Target, a YCII-related domain-containing protein from Anaerolineae: MPAGRICWGCGSKPLLKKVSGTASNRVSGDKPVSEIKYFTYVIHPTRPAMLTEGPTPQEAEIISNHFDYLKALVDQGVGIFVGRTLTTDEHTFGITVFQADSEEAAREIMNGDPAVIAGVMRAELFPFKIVLAGKIP

Starting nanobody (VHH), numbered sequentially along the chain: EVKLVESGGGLVQPGGSLRLSCAASGSGSFMDTMGWYRQTPGKQRDLVADIASYGRTDYGDSVKGRFTISRDNTKNTVYLQMNSLKPEDTAVYYCYGESFTEKEYWGQGTQVTVSS

Computed backbone of the complex, before any changes:
């Protein structure tokens, strides 16, 4: 299936708004607009040999719980995209793009990941903007 | 060079059991996923079962409840316990391995024949 025409599950045709004219004068005092906020956390294995030599039994259990955690986030509609590099060197990483109400809430989600809790993965959180998304073919 | 070596195939009567083993060896031979596919003449290989290094398993519909996959990460070996075998399980069984970078490896195949 070719990916090309995207409305994020909303309708048959995307709304493309390319308006260059903006009001130069905004009313001061607007509250921050509550909108969907996205974040990502990036993980790296703390023991890279796990990927080439295999996990210990403890690491395997923690990674199983980590997968279940990520799957639950996705199933609940919190997780948007989860992926990893197909590499084994020091640049190897996994990425979880997700939504949360605040950076504080996002950090709780990252720190709730069993792999982060157990120190099997180290993690860093970033506020994130989804600029474009395609269909996965 | 990575090699997958299968053992345990053979001839068995309906209702019987067999246990297949497959060991991966060689430099860089740890497999993130190991498993078994089977093939009958003229058909594509079908997933029988696979197991991730962290323990998650998947089974083909026709073998659920009868076959059990397991692995020993320290031996880089996958096992398939096949119970309640049926004539329809007759096939060549291929060991399959996939590295963390998704490089694929296949064994030479071992014949399983279920016949009276």
């Amino acid at each position: 299936m070719p990916a090309g025409r995207i409305c994020w599950g909303c309708g048959s045709k995307p709304l493309l708004k390319k308006v260059s004219g903006t009001a130069s004068n905004r009313v001061s005092g607007d509250k921050p607009v509550s909108e969907i906020k996205y974040f990502t956390y990036v993980i790296h294995p703390t023991r890279p040999a796990m990927l080439t030599e295999g996990p210990t039994p403890q690491e395997a259990e923690i990674i199983s719980n980590h997968f279940d955690y990520l799957k639950a986030l996705v199933d609940q509609g919190v997780g948007i995209f989860v992926g990893r590099t197909l590499t084994t060197d020091e640049h190897t990483f996994g990425i979880t793009v997700f939504q949360a109400d605040s950076e504080e809430a996002a950090r709780e989600i990252m720190n709730g990941d069993p792999a982060v809790i157990a120190g099997v993965m180290r993690a860093e959180l970033f506020p994130f903007k989804i600029v474009l998304a395609g269909k996965i073919p | 060079e990575v090699k997958l070596v299968e053992s345990g195939g053979g001839l068995v009567q309906p209702g019987g059991s067999l246990r297949l083993s497959c060991a991966a060896s060689g430099s860089g031979s740890f497999m993130d996923t190991m498993g078994w596919y089977r093939q009958t003449p003229g058909k594509q290989r079908d997933l029988v079962a696979d197991i991730a290094s962290y323990g998650r398993t998947d089974y083909g519909d026709s073998v659920k409840g009868r076959f059990t996959i397991s692995r020993d990460n320290t031996k880089n070996t996958v096992y398939l316990q096949m119970n309640s075998l049926k004539p329809e399980d007759t096939a060549v069984y291929y060991c399959y391995g996939e590295s963390f970078t998704e490089k694929e490896y296949w064994g030479q195949g071992t014949q399983v024949t279920v016949s009276s």

All structures and outcomes here are computed, and none has been confirmed by experiment.

## Variant 1: R56S, F100E

In the binder's CDR2, R56 lies against target F67 and forms a salt bridge with D68. In CDR3, F100 packs against target L51, R84, T87 and T88, with a backbone hydrogen bond to R84. The variant comes out far behind the starting design in the prediction, with no reliable placement on the target. Removing a salt bridge and exchanging a well-packed ring for a charge could both be costly.

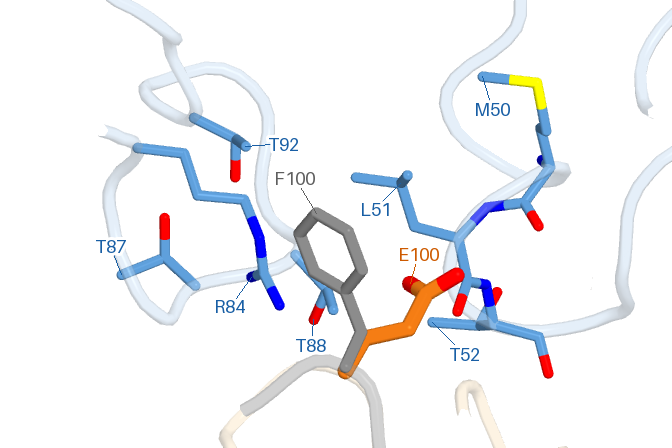
F100E laid onto the starting pose near target L51, R84, T87 and T88, with the old side chain gray, the new one orange and target residues blue. Here and below, any dashes link polar atoms that lie close in one sampled model; some don't hold up in repeat predictions, and the text doesn't count them.

## Variant 2: S53D, F100M

Binder S53 rests on target P55, and F100 occupies the site between target L51 and T88. The prediction puts this pair far behind the start. D53 still meets P55. M100 keeps the backbone hydrogen bond and the T88 contact but loses the rest of the ring's packing, and neighboring binder T101 comes away from target L86 and T87. A flexible methionine may support the loop less well than a flat ring, though D53 may also contribute.

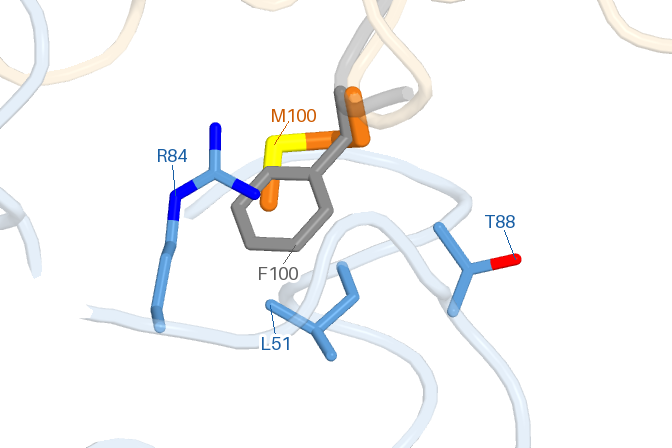
F100M with target L51, R84 and T88, the old binder laid onto the new pose.

## Variant 3: F100Y, T101I

Both substitutions fall in CDR3, where F100 contacts target L51, R84, T87 and T88, and T101 touches target L86 and T87. This variant comes out ahead in the prediction and becomes the current lead, carrying both forward. The contact partners are unchanged. Tyrosine preserves the ring while adding a hydroxyl, and isoleucine offers L86 a more hydrophobic surface than threonine does. Either could account for the gain.

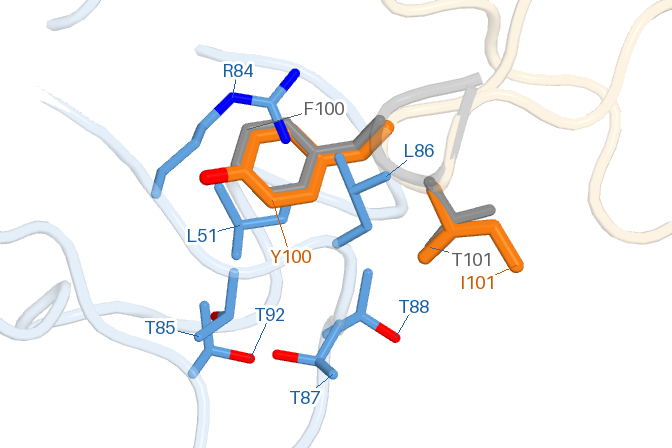
F100Y and T101I beside target L51, R84, L86, T87 and T88.

## Variant 4: F30M, Y54L

F30, in the binder's CDR1, lies along the target stretch from T52 to P55. Y54, in CDR2, covers A60, I63 and S64 on a target helix. The variant comes out far behind the current lead, and the prediction finds no convincing pose. Both replacements are hydrophobic, which suggests that ring shape or size matters at one or both sites.

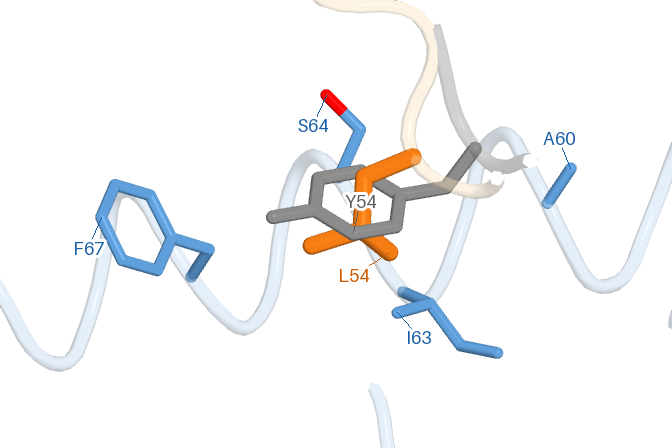
Y54L near target A60, I63, S64 and F67.

## Variant 5: Y54H, Y100E

Two binder tyrosines change: Y54 on the target helix at A60, I63 and S64, and Y100 against target L51, R84, T87 and T88. In the prediction the result falls far behind the lead, without a dependable binding mode. Histidine is smaller and more polar than tyrosine, and glutamate has no ring, so both patches probably lose nonpolar cover.

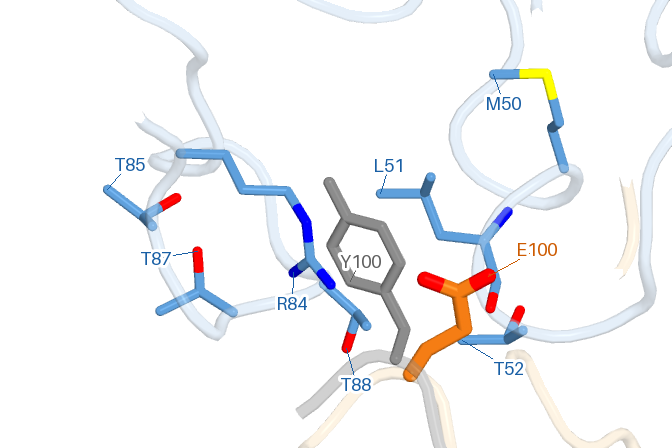
Y100E laid onto the lead's pose, near target L51, R84, T87 and T88.

## Variant 6: Y54W, K103R

Binder Y54 sits on target A60, I63 and S64, while K103 in CDR3 has no lasting contact with the target. The pair comes out ahead in the prediction, and both substitutions join the current lead. W54 keeps the helix contacts and also reaches target F67, whereas R103 stays out of steady contact. Broader coverage by the indole ring is a plausible explanation, although the two changes are not tested separately.

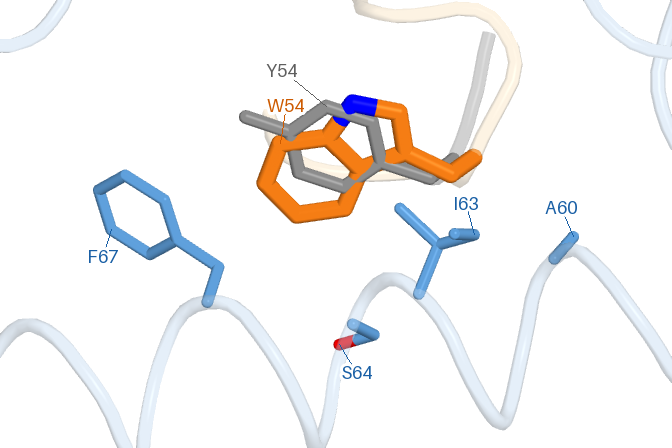
Y54W with target A60, I63, S64 and F67.

## Variant 7: S53D, Y96F

The binder's S53 touches target P55, and its Y96, at the base of CDR3, makes no consistent target contact. This combination comes out behind the lead in the prediction. D53 still rests on P55 and F96 gains no partner, so the contacts do not explain the loss. A carboxylate beside a nonpolar proline may be unfavorable, or the missing hydroxyl may matter within the nanobody.

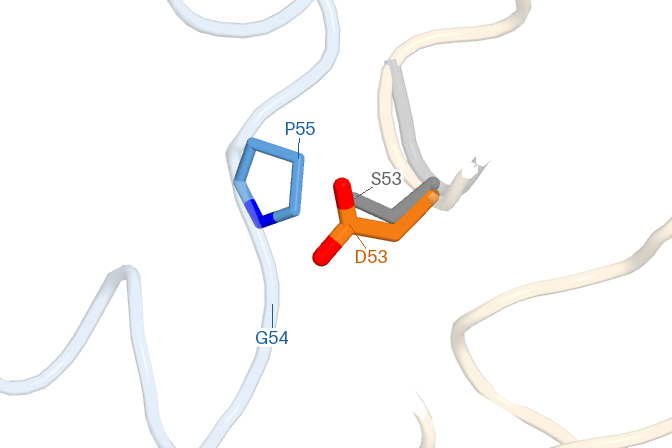
S53D next to target G54 and P55.

## Variant 8: F30W, E102L

In the current lead, binder F30 lies on target T52, E53 and G54, and binder E102 leans on target L86. The prediction leaves the variant far behind and cannot place it with confidence. Leucine might seem a natural partner for L86, but glutamate could be helping to keep this part of CDR3 solvated and in shape. With position 30 changing too, the cause remains open.

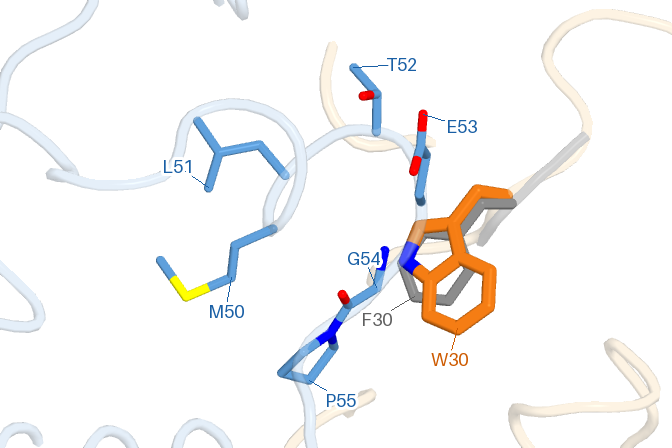
F30W laid onto the lead's pose, along target T52, E53, G54 and P55.

## Variant 9: F30Q, R56F

Binder F30 covers target T52 to G54, and binder R56 lies against target F67. Together the substitutions come out far behind in the prediction, which yields no trustworthy complex. Glutamine lacks a broad face to lay on the target backbone. Phenylalanine could in principle stack with F67, but it gives up arginine's reach and charge.

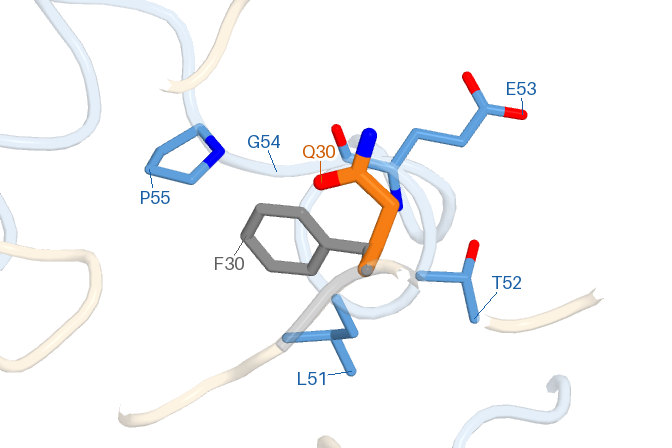
F30Q laid onto the lead's pose, beside target T52, E53, G54 and P55.

## Variant 10: F30M, Y100E

The binder rings replaced here are F30, on target T52 to G54, and Y100, on target L51, R84, T87 and T88. Far behind the lead is where the prediction puts this variant, and its pose is uncertain. The two rings cover adjoining parts of the target, so losing both probably removes much of the central packing.

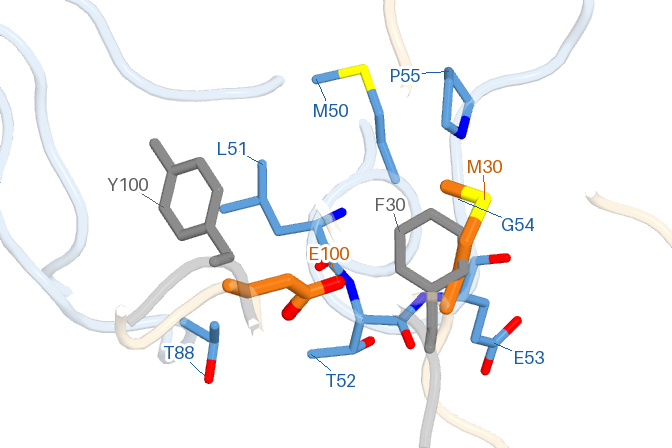
Y100E and F30M laid onto the lead's pose, near target L51, T52, E53, G54 and T88.

## Variant 11: F30R, I101T

Binder F30 contacts target T52 to G54, while I101, which reverts to its starting threonine, contacts target L86 and T87. The variant comes out far behind in the prediction. The binder shifts, R30 hydrogen bonds to target T88 instead, and T101 has no stable contact. The new polar interaction appears to be poor compensation for the packing lost at both sites.

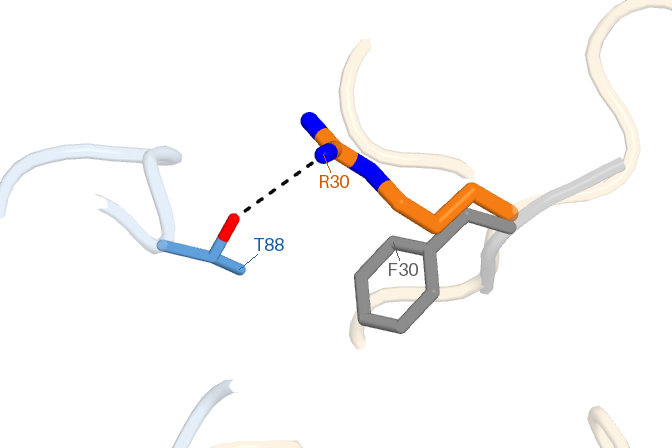
F30R and target T88, with the old binder laid onto the new pose.

## Variant 12: F30Y, D32K

In the binder's CDR1, F30 rests on target T52 to G54. D32, which forms a salt bridge with target R84 in the starting design, only grazes it in the lead. The prediction places this pair far behind, with no well-defined pose. Tyrosine keeps the ring, so suspicion falls on lysine bringing a positive charge near R84, though the added hydroxyl is not cleared.

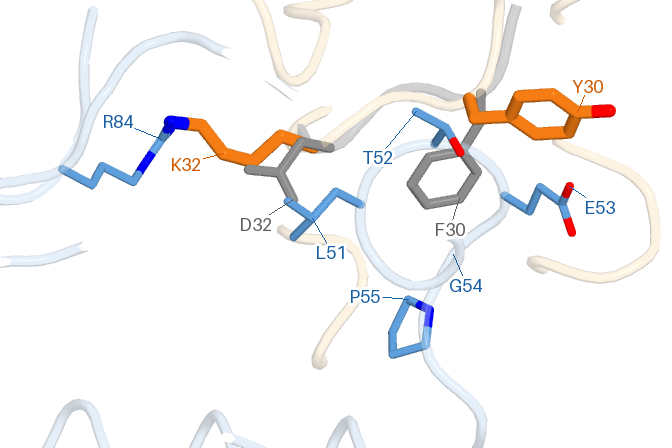
F30Y and D32K laid onto the lead's pose, near target T52, E53, G54 and R84.

## Variant 13: Y100F, I101R

Binder Y100, packed against target L51, R84, T87 and T88, returns to phenylalanine, and arginine replaces I101 on target L86 and T87. This one comes out behind the lead in the prediction. In a shifted pose, both positions keep their partners, while F100 adds target W8, R101 adds target T88, and binder W54 reaches target C7. The extra contacts do not explain the loss. Arginine may suit L86 less well than isoleucine, or the tyrosine hydroxyl may be useful.

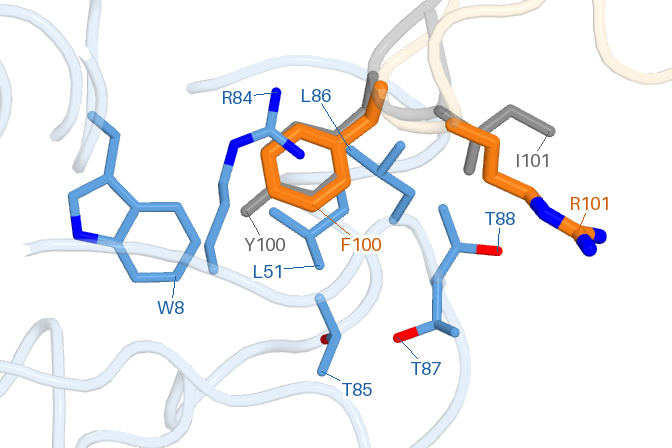
Y100F and I101R with target W8, L51, R84, L86, T87 and T88.

## Variant 14: F30D, Y100K

Charged residues replace binder F30, on target T52 to G54, and binder Y100, in the site around target L51 and R84. The variant lands far behind in the prediction and adopts a different pose. D30 has no regular partner, and K100 hydrogen bonds to the backbone of target L86. Aspartate near target E53 and lysine near R84 would each face a like charge, which, along with the missing rings, may disfavor the original arrangement.

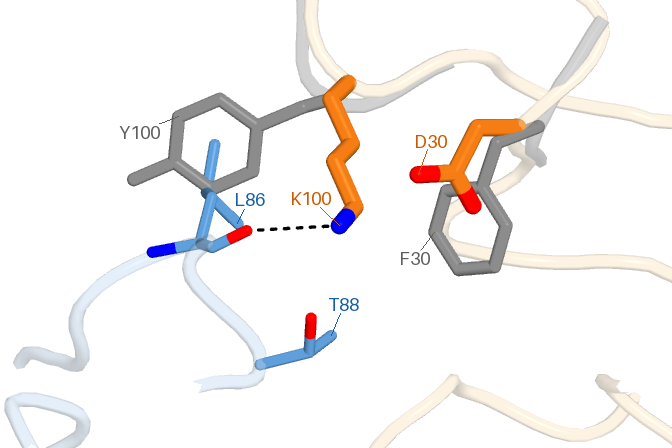
Y100K and F30D with target L86 and T88, the old binder laid onto the new pose.

## Variant 15: F30G, R56K

Binder F30 lies over target T52 to G54, and binder R56 meets target F67. In the prediction these substitutions come out far behind, with no credible docking position. Lysine retains the charge, though not arginine's flat guanidinium group. Glycine is the more drastic change and the likelier cause, since it removes the side chain and may loosen CDR1.

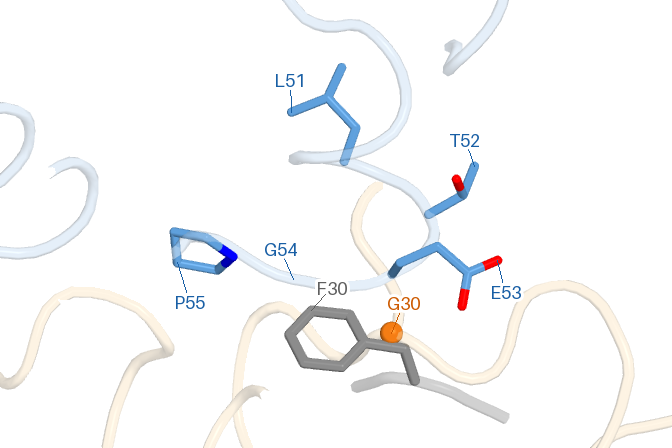
F30G near target T52, E53, G54 and P55.

## Variant 16: D50E, Y100K

D50, in the binder's CDR2, just brushes target M1, while binder Y100 packs on target L51, R84, T87 and T88. The prediction has the variant behind the current lead. E50 makes no sustained contact. K100 preserves the backbone hydrogen bond and packs on R84 and T88, but it loses L51 and T87 and sets its positive charge close to R84. Reduced packing and repulsion probably both count against it.

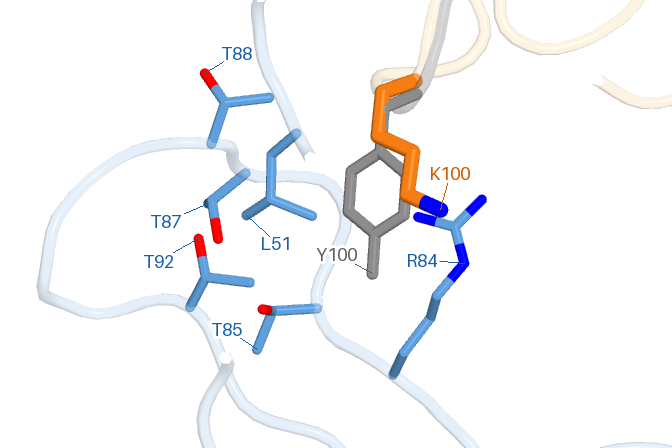
Y100K among target L51, R84, T87 and T88.

## Variant 17: F30W, A52T

Binder F30 contacts target T52, E53 and G54, and binder A52 in CDR2 has no steady partner on the target. The variant comes out ahead in the prediction, and both substitutions pass into the current lead. The pose shifts and W30 extends its packing to target P55, while the binder's new T52 still makes no regular contact. The larger ring may cover this stretch better, or threonine may help indirectly by shaping CDR2. Since F30W also appears in variant 8, the loss there more likely reflects E102L or a need for A52T alongside the tryptophan.

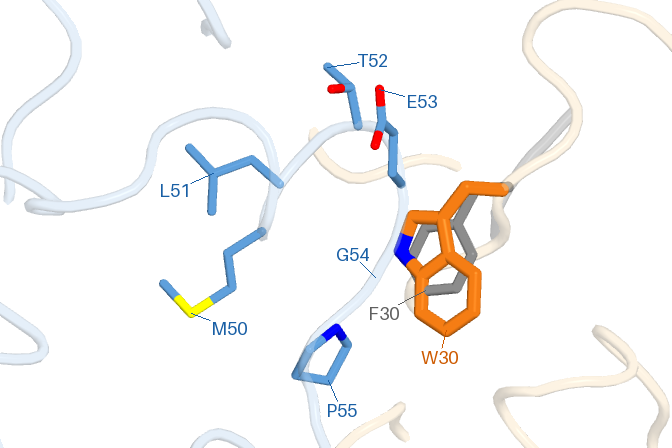
F30W along target T52, E53, G54 and P55.

## Variant 18: Y100E, I101A

Binder Y100 packs against target L51, R84, T87 and T88, with I101 beside it on target L86 and T87. This pair comes out far behind the lead in the prediction. The binder moves, and E100 forms a salt bridge with R84 while keeping L51 and the backbone hydrogen bond. It no longer packs on T87 or T88, however, and A101 only skims L86 and T88. Charge pairing apparently cannot make up for the surface lost from the two side chains.

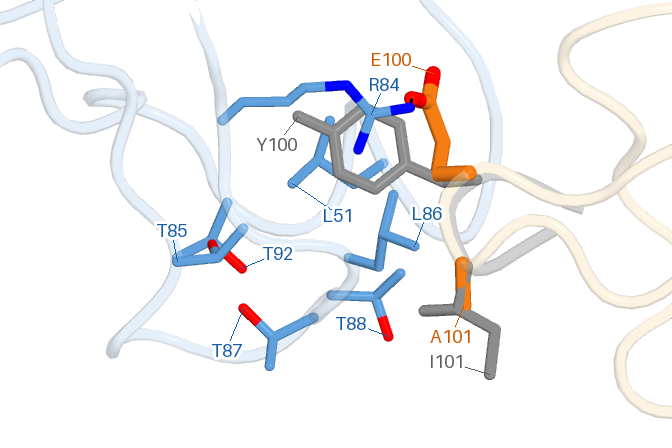
Y100E and I101A near target L51, R84, L86, T87 and T88.

## What the target favors

The best design overall is variant 17: EVKLVESGGGLVQPGGSLRLSCAASGSGSWMDTMGWYRQTPGKQRDLVADITSWGRTDYGDSVKGRFTISRDNTKNTVYLQMNSLKPEDTAVYYCYGESYIEREYWGQGTQVTVSS

It carries F30W, A52T, Y54W, F100Y, T101I and K103R, and comes out far ahead of the starting design in the prediction, with a confidently modelled interface.

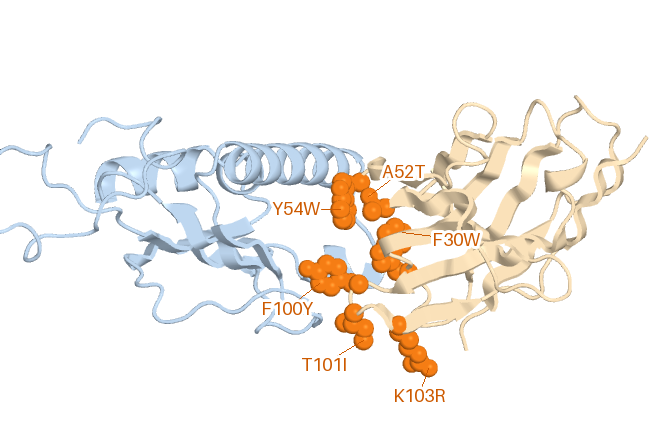
The whole final complex, with the target pale blue, the binder pale orange and side chains that differ from the start as orange spheres.

The predictions favor aromatic side chains at three binder positions: W30 along target T52 to P55, W54 on the helix at target A60, I63 and S64, and Y100 against target L51, R84, T87 and T88, with its backbone hydrogen bonded to R84. Every variant that puts a nonaromatic residue at one of these positions falls behind.

Around the rings, the favored binder residues are a hydrophobic I101 on target L86 and T87, a small neutral S53 on target P55, R56 against target F67 and E102 beside target L86. Because substitutions always come in pairs, these individual preferences are inferences, and the roles of binder T52 and R103 remain unresolved.

The predictions argue against trading ring packing for a charge, even one that forms a salt bridge, against placing lysine near target R84, and against shrinking binder position 101.